# Fitting a minibinder to the helix and strand of an Lrp/AsnC regulator

A histidine stands at the end of a helix on the target, able both to form hydrogen bonds and to offer a flat ring to a partner. Beside it lie methionines and a stretch of β-strand. The target is an Lrp/AsnC family transcriptional regulator from a Rhodospirillaceae bacterium. All structures and binding outcomes here come from computation, not measurement.

Target sequence: MELDAADIKILNHLQGNARASNAEIAETAHLSASQCHRRVKRLEEANIIKGYSAEIDAARVGLDINAFVHVTLGTHEENRVKAFVDAIEPIEEIQECYSVTGDADYILRVSMPNLAEFSNFMMHRLMPLPMVGNVKSYIVMENVRKSSRLPLAHL

Starting binder: GKEELRKELRELLKGMFVPASKRIPGVKNGEKHAEIIFKIIMEMIDKGKYELSKEDKEYFMKIFKANGFSDKYADALDFIQQAILVLVKKHQ

The predicted pose of the binder on its target:
Amino acid sequence: MELDAADIKILNHLQGNARASNAEIAETAHLSASQCHRRVKRLEEANIIKGYSAEIDAARVGLDINAFVHVTLGTHEENRVKAFVDAIEPIEEIQECYSVTGDADYILRVSMPNLAEFSNFMMHRLMPLPMVGNVKSYIVMENVRKSSRLPLAHL
Amino acid sequence: GKEELRKELRELLKGMFVPASKRIPGVKNGEKHAEIIFKIIMEMIDKGKYELSKEDKEYFMKIFKANGFSDKYADALDFIQQAILVLVKKHQ
């Protein structure tokens, strides 16, 4: 599916305000309300728009720790990758897990209420996993810049 | 302030040594070792030093081994170092 200029305007508008009405989006995209509705629906059905969610301030809901954890898997075991993925899957505090190039095998992003909970997670939930060789934490001290908007200028 | 820092550091160290799910009544070795580490870290912070010395790292490694930590003791030291920096900045 190719995106045209109107599609890009719709995506940019929704990235800024997902609660925008079809009328508001249509004005920005220079479409009728019915055309806008059909295009938004098409973008949703194509999974270009994967969904809508609220952006919540973690600190205001008691999640004071945001951390990245670099994980290197240890001994050469068959299925250690599957074992690791399975072991971390039920842990809701692990919000993101990336397989990466470089010295680490994975980077986790973790949200915790406080350092005591993060300490407990690191020492008693993650480090003891038999397939985990090394971990290194990077606790975020400040969000210098954070944006949920995808840059669409290349389109 | 300093009192909030002390409280938070104690809770952090308690979480390192004795997970809530495995606390056994009458078993206090982890608590004693957590207090030793707490005092060393607070003395360091009181002197305006926020990085662990080689001697303190070696001593903490022995404590971790005595408490049955996984063989990832260097990673545990790295965590403590990061936590000190976070606590100092948060409570300055």

The binder has 92 residues, so every residue numbered 115 or above belongs to the target, including that histidine, H124. The binder's helix 1 lies against the target helix running from L115 to H124, while its helix 4 spans that helix and the strand. Each design is compared with the parent, the best design up to that point.

## Helix 1 and the middle of helix 4

Binder R23, in helix 1, has no lasting contact with the target. What does R23T do?

Prediction: The substitution is neutral, and the parent stays. T23 finds no partner either, although the backbone of binder V18 gains a hydrogen bond to N120. The positive charge seems dispensable here.

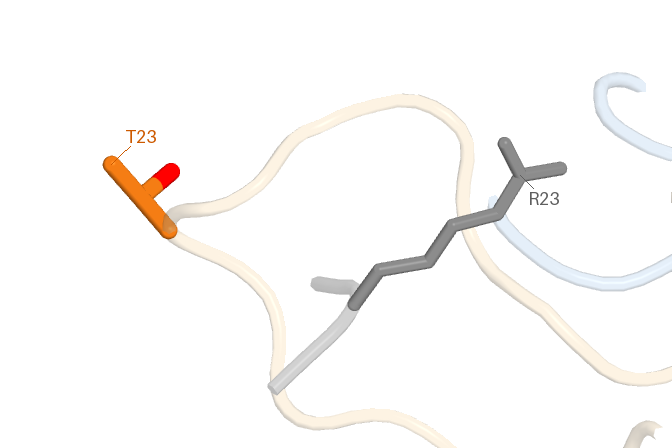
R23T is shown with the old binder overlaid on the new pose and no target residue near enough to draw; close-ups use gray for the old side chain, orange for the new and blue for target residues. Each close-up shows one of several predicted models, with close polar atoms joined by dashes; the description keeps to bonds found in a majority of the models.

In helix 1, E11 grazes A116 and F17 grazes H124. In helix 4, F79 rests against F118, S119, M122 and M123. How does a design with E11R, F17V and F79R fare?

Prediction: The combination is deleterious and is dropped. R11 meets A116 and forms a salt bridge with E117, V17 has no partner, and R79 lies against F118, M122 and S137. Placing a charge in a largely nonpolar patch may cost more than the salt bridge returns, though no substitution is isolated.

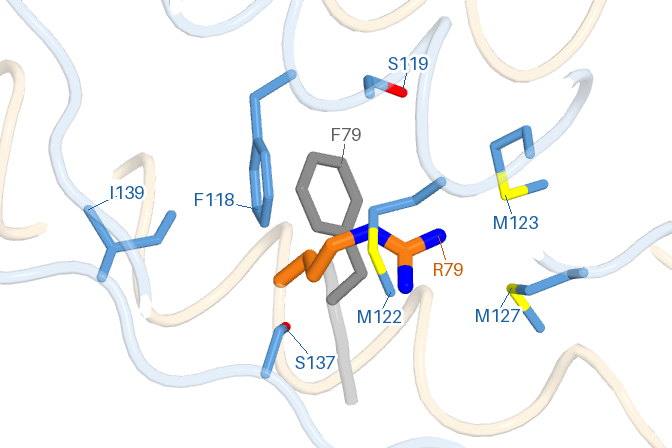
F79R is shown with target F118, S119, M122, M123 and their neighbors.

Binder M16 touches M123, and its backbone hydrogen-bonds to S119 and H124. What if M16L is paired with F79V, at the same nonpolar patch?

Prediction: The pair destabilizes the complex, so the parent stands. L16 contacts S119 and M123 but loses the bond to S119. V79 reaches only S119 and M122, suggesting that valine is too small for the space, although M16L may share the cost.

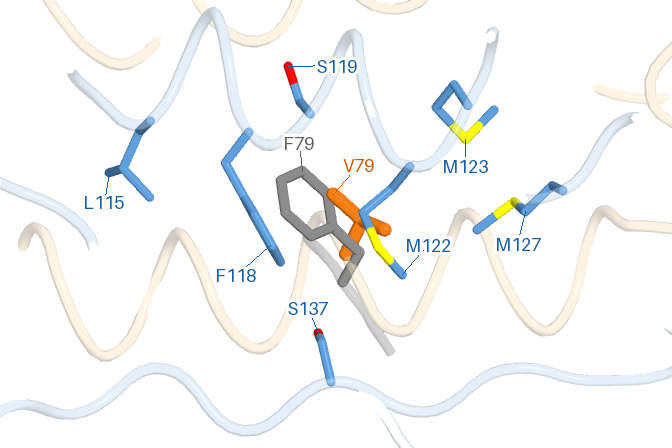
F79V is shown among target residues including F118, S119, M122 and M123.

## Along the target's strand

D75, in helix 4, sits against M127, N134 and V135 and hydrogen-bonds to the V135 backbone. What happens when D75S accompanies R23T, at the unengaged helix 1 position?

Prediction: This design is advantageous and becomes the parent, with both substitutions. S75 keeps the backbone bond and adds one to N134. Nearby, binder Y73 settles against M123 and M127, while T23 remains free. Since R23T alone is neutral, D75S probably supplies the gain, perhaps because a small hydroxyl bonds to the strand without bringing a charge against M127 and V135.

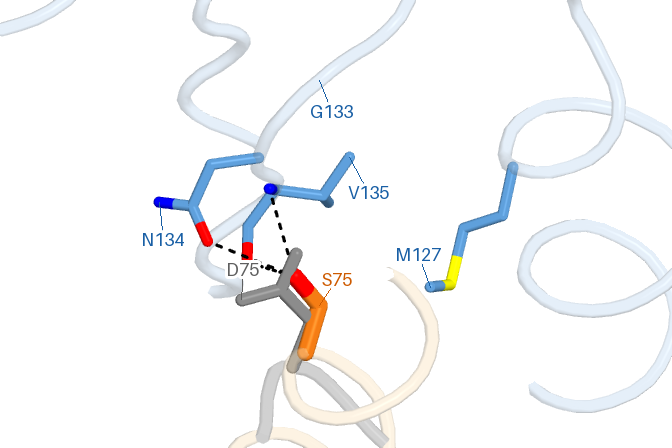
D75S is shown with target M127, G133, N134 and V135.

One turn along, binder D78 forms a salt bridge with K136 and a hydrogen bond to the S137 backbone. What does D78S do here?

Prediction: D78S is damaging and is not kept. Serine makes no stable contact with the target. Unlike position 75, this one pairs with a lysine, so the length and negative charge of aspartate likely matter.

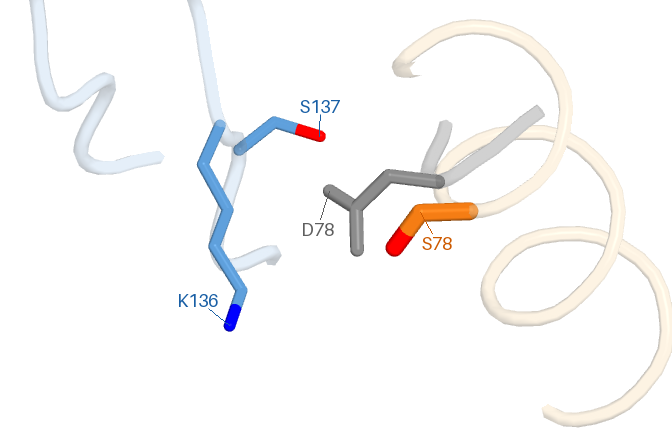
D78S is shown with target K136 and S137.

## Facing the target's helix

Binder G15, in helix 1, hydrogen-bonds through its backbone to N120 and H124. What follows from G15A?

Prediction: G15A stabilizes the complex and joins the parent. The new methyl group meets A116, and the bond to H124 persists while that to N120 goes. Binder Q82 also comes against I139. Alanine probably fills a small gap, and it generally favors a helix more than glycine does.

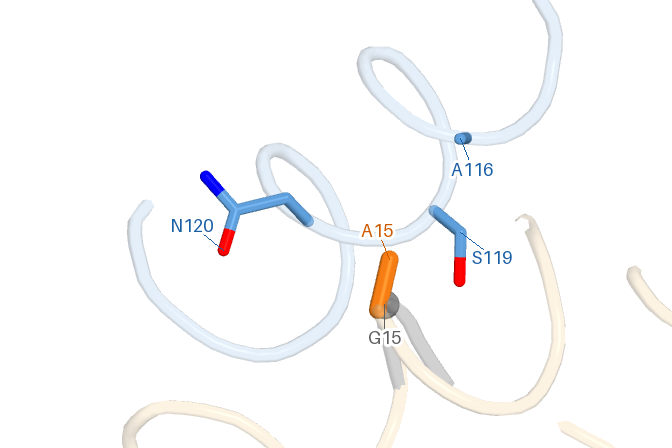
G15A is shown with target A116, S119 and N120.

Also in helix 1, L12 touches L115 and bonds through its backbone to S119, while P19 leans on H124. What comes of L12I with P19S?

Prediction: Together they are deleterious, leaving the parent in place. I12 keeps leucine's contacts, but S19 only brushes N120 and H124, and binder M16 loses its bond to S119. Isoleucine branches close to the backbone and may shift the helix, though either substitution could be responsible.

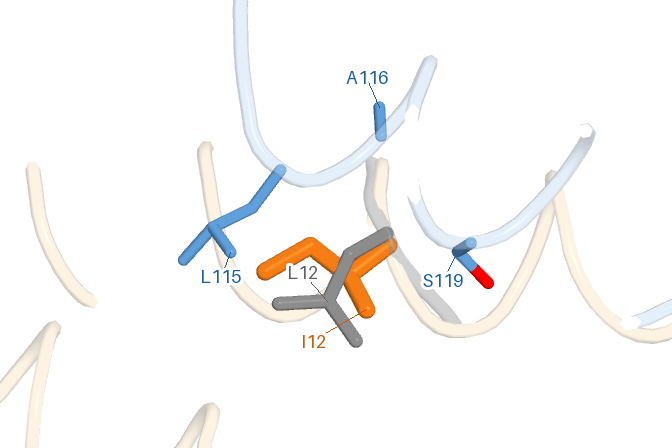
L12I is shown with target L115, A116 and S119.

A76, in helix 4, contacts M123. What if A76L accompanies P19S, which replaces the proline against H124?

Prediction: The pair is tolerated, with no clear gain, and is not carried forward. S19 hydrogen-bonds to N120 and H124, and L76 reaches both M123 and M127. However, binder A15 loses its hold on A116 and H124, and L12 loses its bond to S119. Gains and losses plausibly cancel.

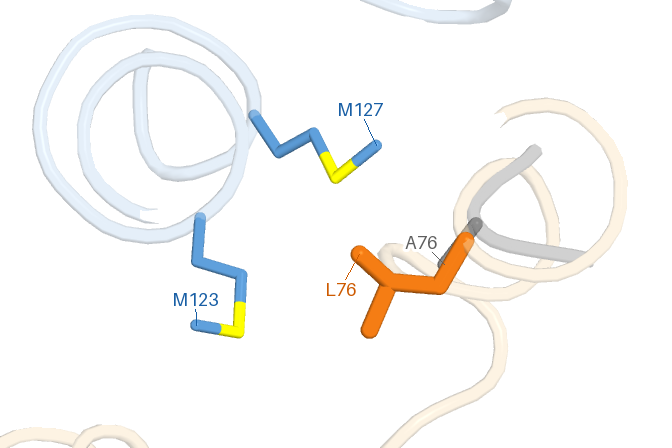
A76L is shown with target M123 and M127.

## Across helices 1 and 4

In this parent, F17 of helix 1 has no regular target partner, and Q82 of helix 4 lies against I139. How do F17K and Q82E fare together?

Prediction: They are strongly damaging and are discarded. K17 skims H124, while E82 contacts S137, Y138 and I139 and hydrogen-bonds to the strand. Yet binder L12 and M16 lose their bonds to S119, and D78 loses its bond to S137. The glutamate may be poorly compensated, or F17 may support the binder's own fold; this design cannot separate the two.

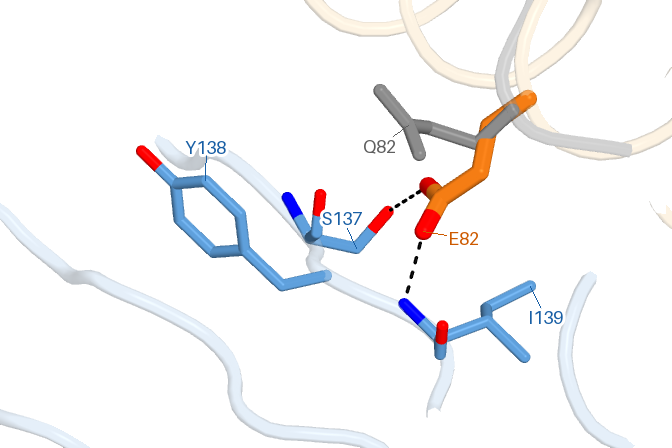
Q82E is shown with target S137, Y138 and I139.

Binder L12 meets L115 and S119, A76 meets M123, and S70, in a loop, stays clear of the target. What about L12I, S70T and A76L?

Prediction: The trio destabilizes the complex, and the parent is retained. I12 touches L115 and A116 but lacks the bond to S119, L76 stays on M123, and T70 is unengaged. Binder M16 loses its bonds to S119 and H124, again consistent with a displaced helix 1.

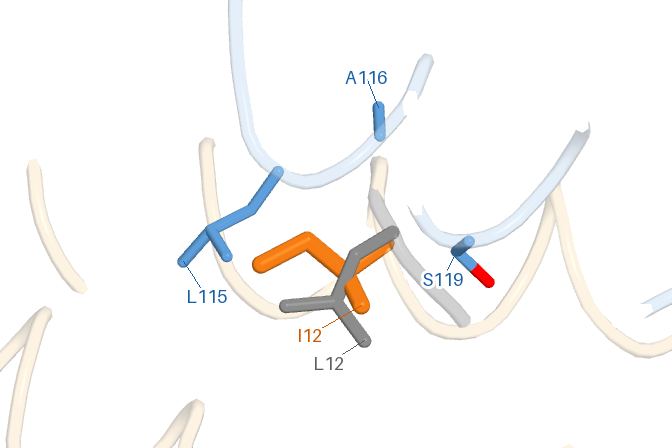
L12I is shown with target L115, A116 and S119.

Binder E11 only just reaches A116, and P19 rests on H124. What is the effect of E11L with P19T?

Prediction: The effect is deleterious, and neither is kept. Both new residues make much the same contacts as the old. Binder Y73 leaves M123 and M127 while F79 gains M123, but the contacts offer no clear explanation.

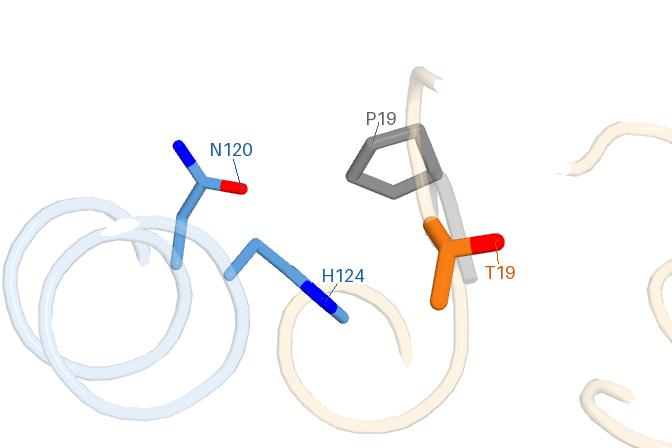
P19T is shown with target N120 and H124.

Binder P19 meets H124, D78 holds K136 and S137, and F79 now touches F118, S119 and I139. What do P19L, D78H and F79M do in combination?

Prediction: They greatly destabilize the complex and are set aside. L19 stays on H124, and M79 contacts F118, S119, M122 and M123. H78 lies along K136, S137 and Y138 and keeps the backbone bond, but the salt bridge is gone. That loss probably contributes, as it appears to with D78S, though the other substitutions may add to it.

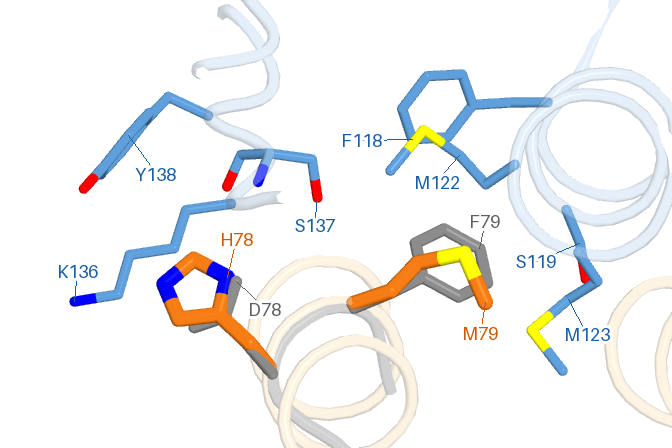
F79M and D78H are shown with target residues including F118, M122, M123, K136 and S137.

## The binder's body and the patch around L115

Binder I40 in helix 2, Y50 in a loop and K57 in helix 3 have no persistent target contacts. What happens with I40L, Y50D and K57R?

Prediction: The set is beneficial, and all three enter the parent. None of the new residues engages the target, although binder T23 now hydrogen-bonds to H124. An indirect effect through the binder's fold is possible, but no single substitution can be credited.

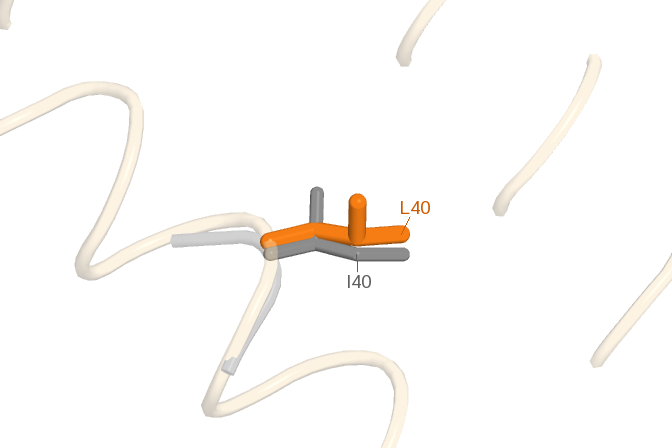
I40L is shown with no target residue near enough to draw.

Binder L12 still engages L115 and S119, and P19 engages H124, whereas H33 in helix 2 has no target partner. How does a design with L12I, P19S and H33L compare?

Prediction: It is damaging, so the parent holds. I12 touches L115 without bonding to S119, S19 scarcely reaches H124, and L33 makes no contact. Binder M16 also loses its S119 bond. Every design containing L12I shares that loss and fares worse, which casts suspicion on isoleucine, though it is never tested alone.

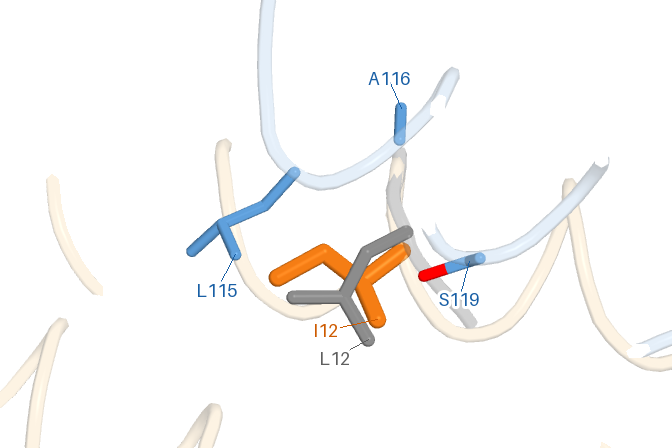
L12I is shown beside target L115, A116 and S119.

L87, toward the end of helix 4, sits against L115. What does L87F do?

Prediction: This single substitution is severely deleterious and is rejected. F87 still touches L115, but farther away binder T23 releases H124 and S75 releases M127. The larger, rigid ring may nudge the whole binder out of position.

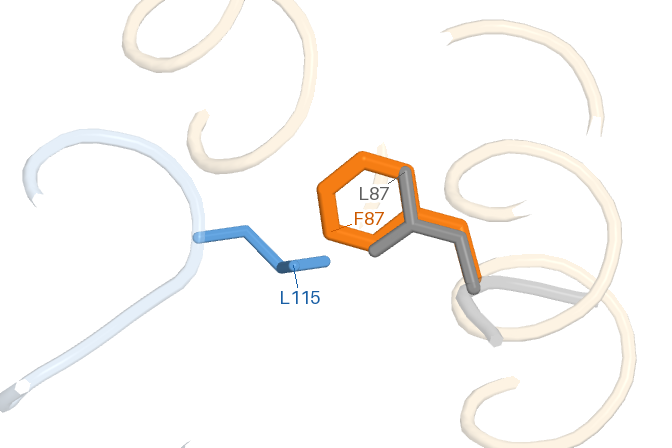
L87F is shown with target L115.

## What the target asks of a binder

The best design carries G15A, R23T, I40L, Y50D, K57R and D75S. It is predicted to be far better than the start, and its interface is modelled with confidence.

Final binder: GKEELRKELRELLKAMFVPASKTIPGVKNGEKHAEIIFKLIMEMIDKGKDELSKEDREYFMKIFKANGFSDKYASALDFIQQAILVLVKKHQ

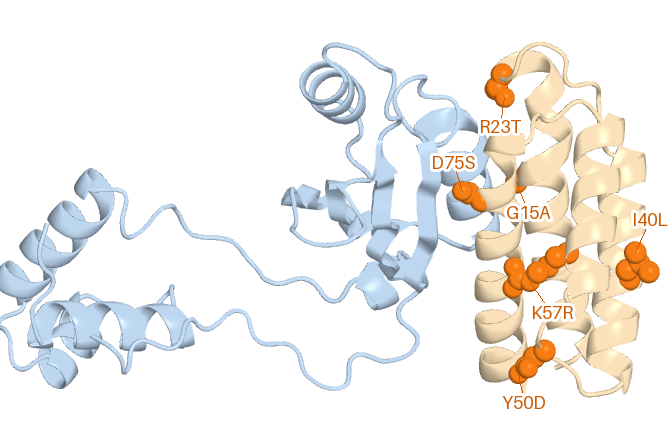
The whole final complex is shown with the target in pale blue, the binder in pale orange and the side chains that differ from the start as orange spheres.

Along the target's helix, the predictions favor closely fitted nonpolar side chains on the binder: leucines at 12 and 87 against L115, alanine at 15 against A116, and phenylalanine at 79 against F118 and S119. Binder M16, F69 and A76 cover M123, while P19 and T23 meet H124. Backbone hydrogen bonds from helix 1 to S119 and H124 complete this side.

Along the target's loop and strand, they favor specific polar partners: a small hydroxyl at 75 for N134 and V135, and aspartate at 78 for K136. Binder K72 bonds to the loop's backbone, Y73 touches M127, Q82 and V86 cover I139, and K89 reaches M141.

The clearest things to avoid are an aromatic ring at 87 and loss of the acid at 78. Evidence from combined substitutions also argues against isoleucine at 12, replacing F79, and pairing lysine at 17 with glutamate at 82. New contacts alone do not ensure stronger predicted binding, especially when they displace existing ones.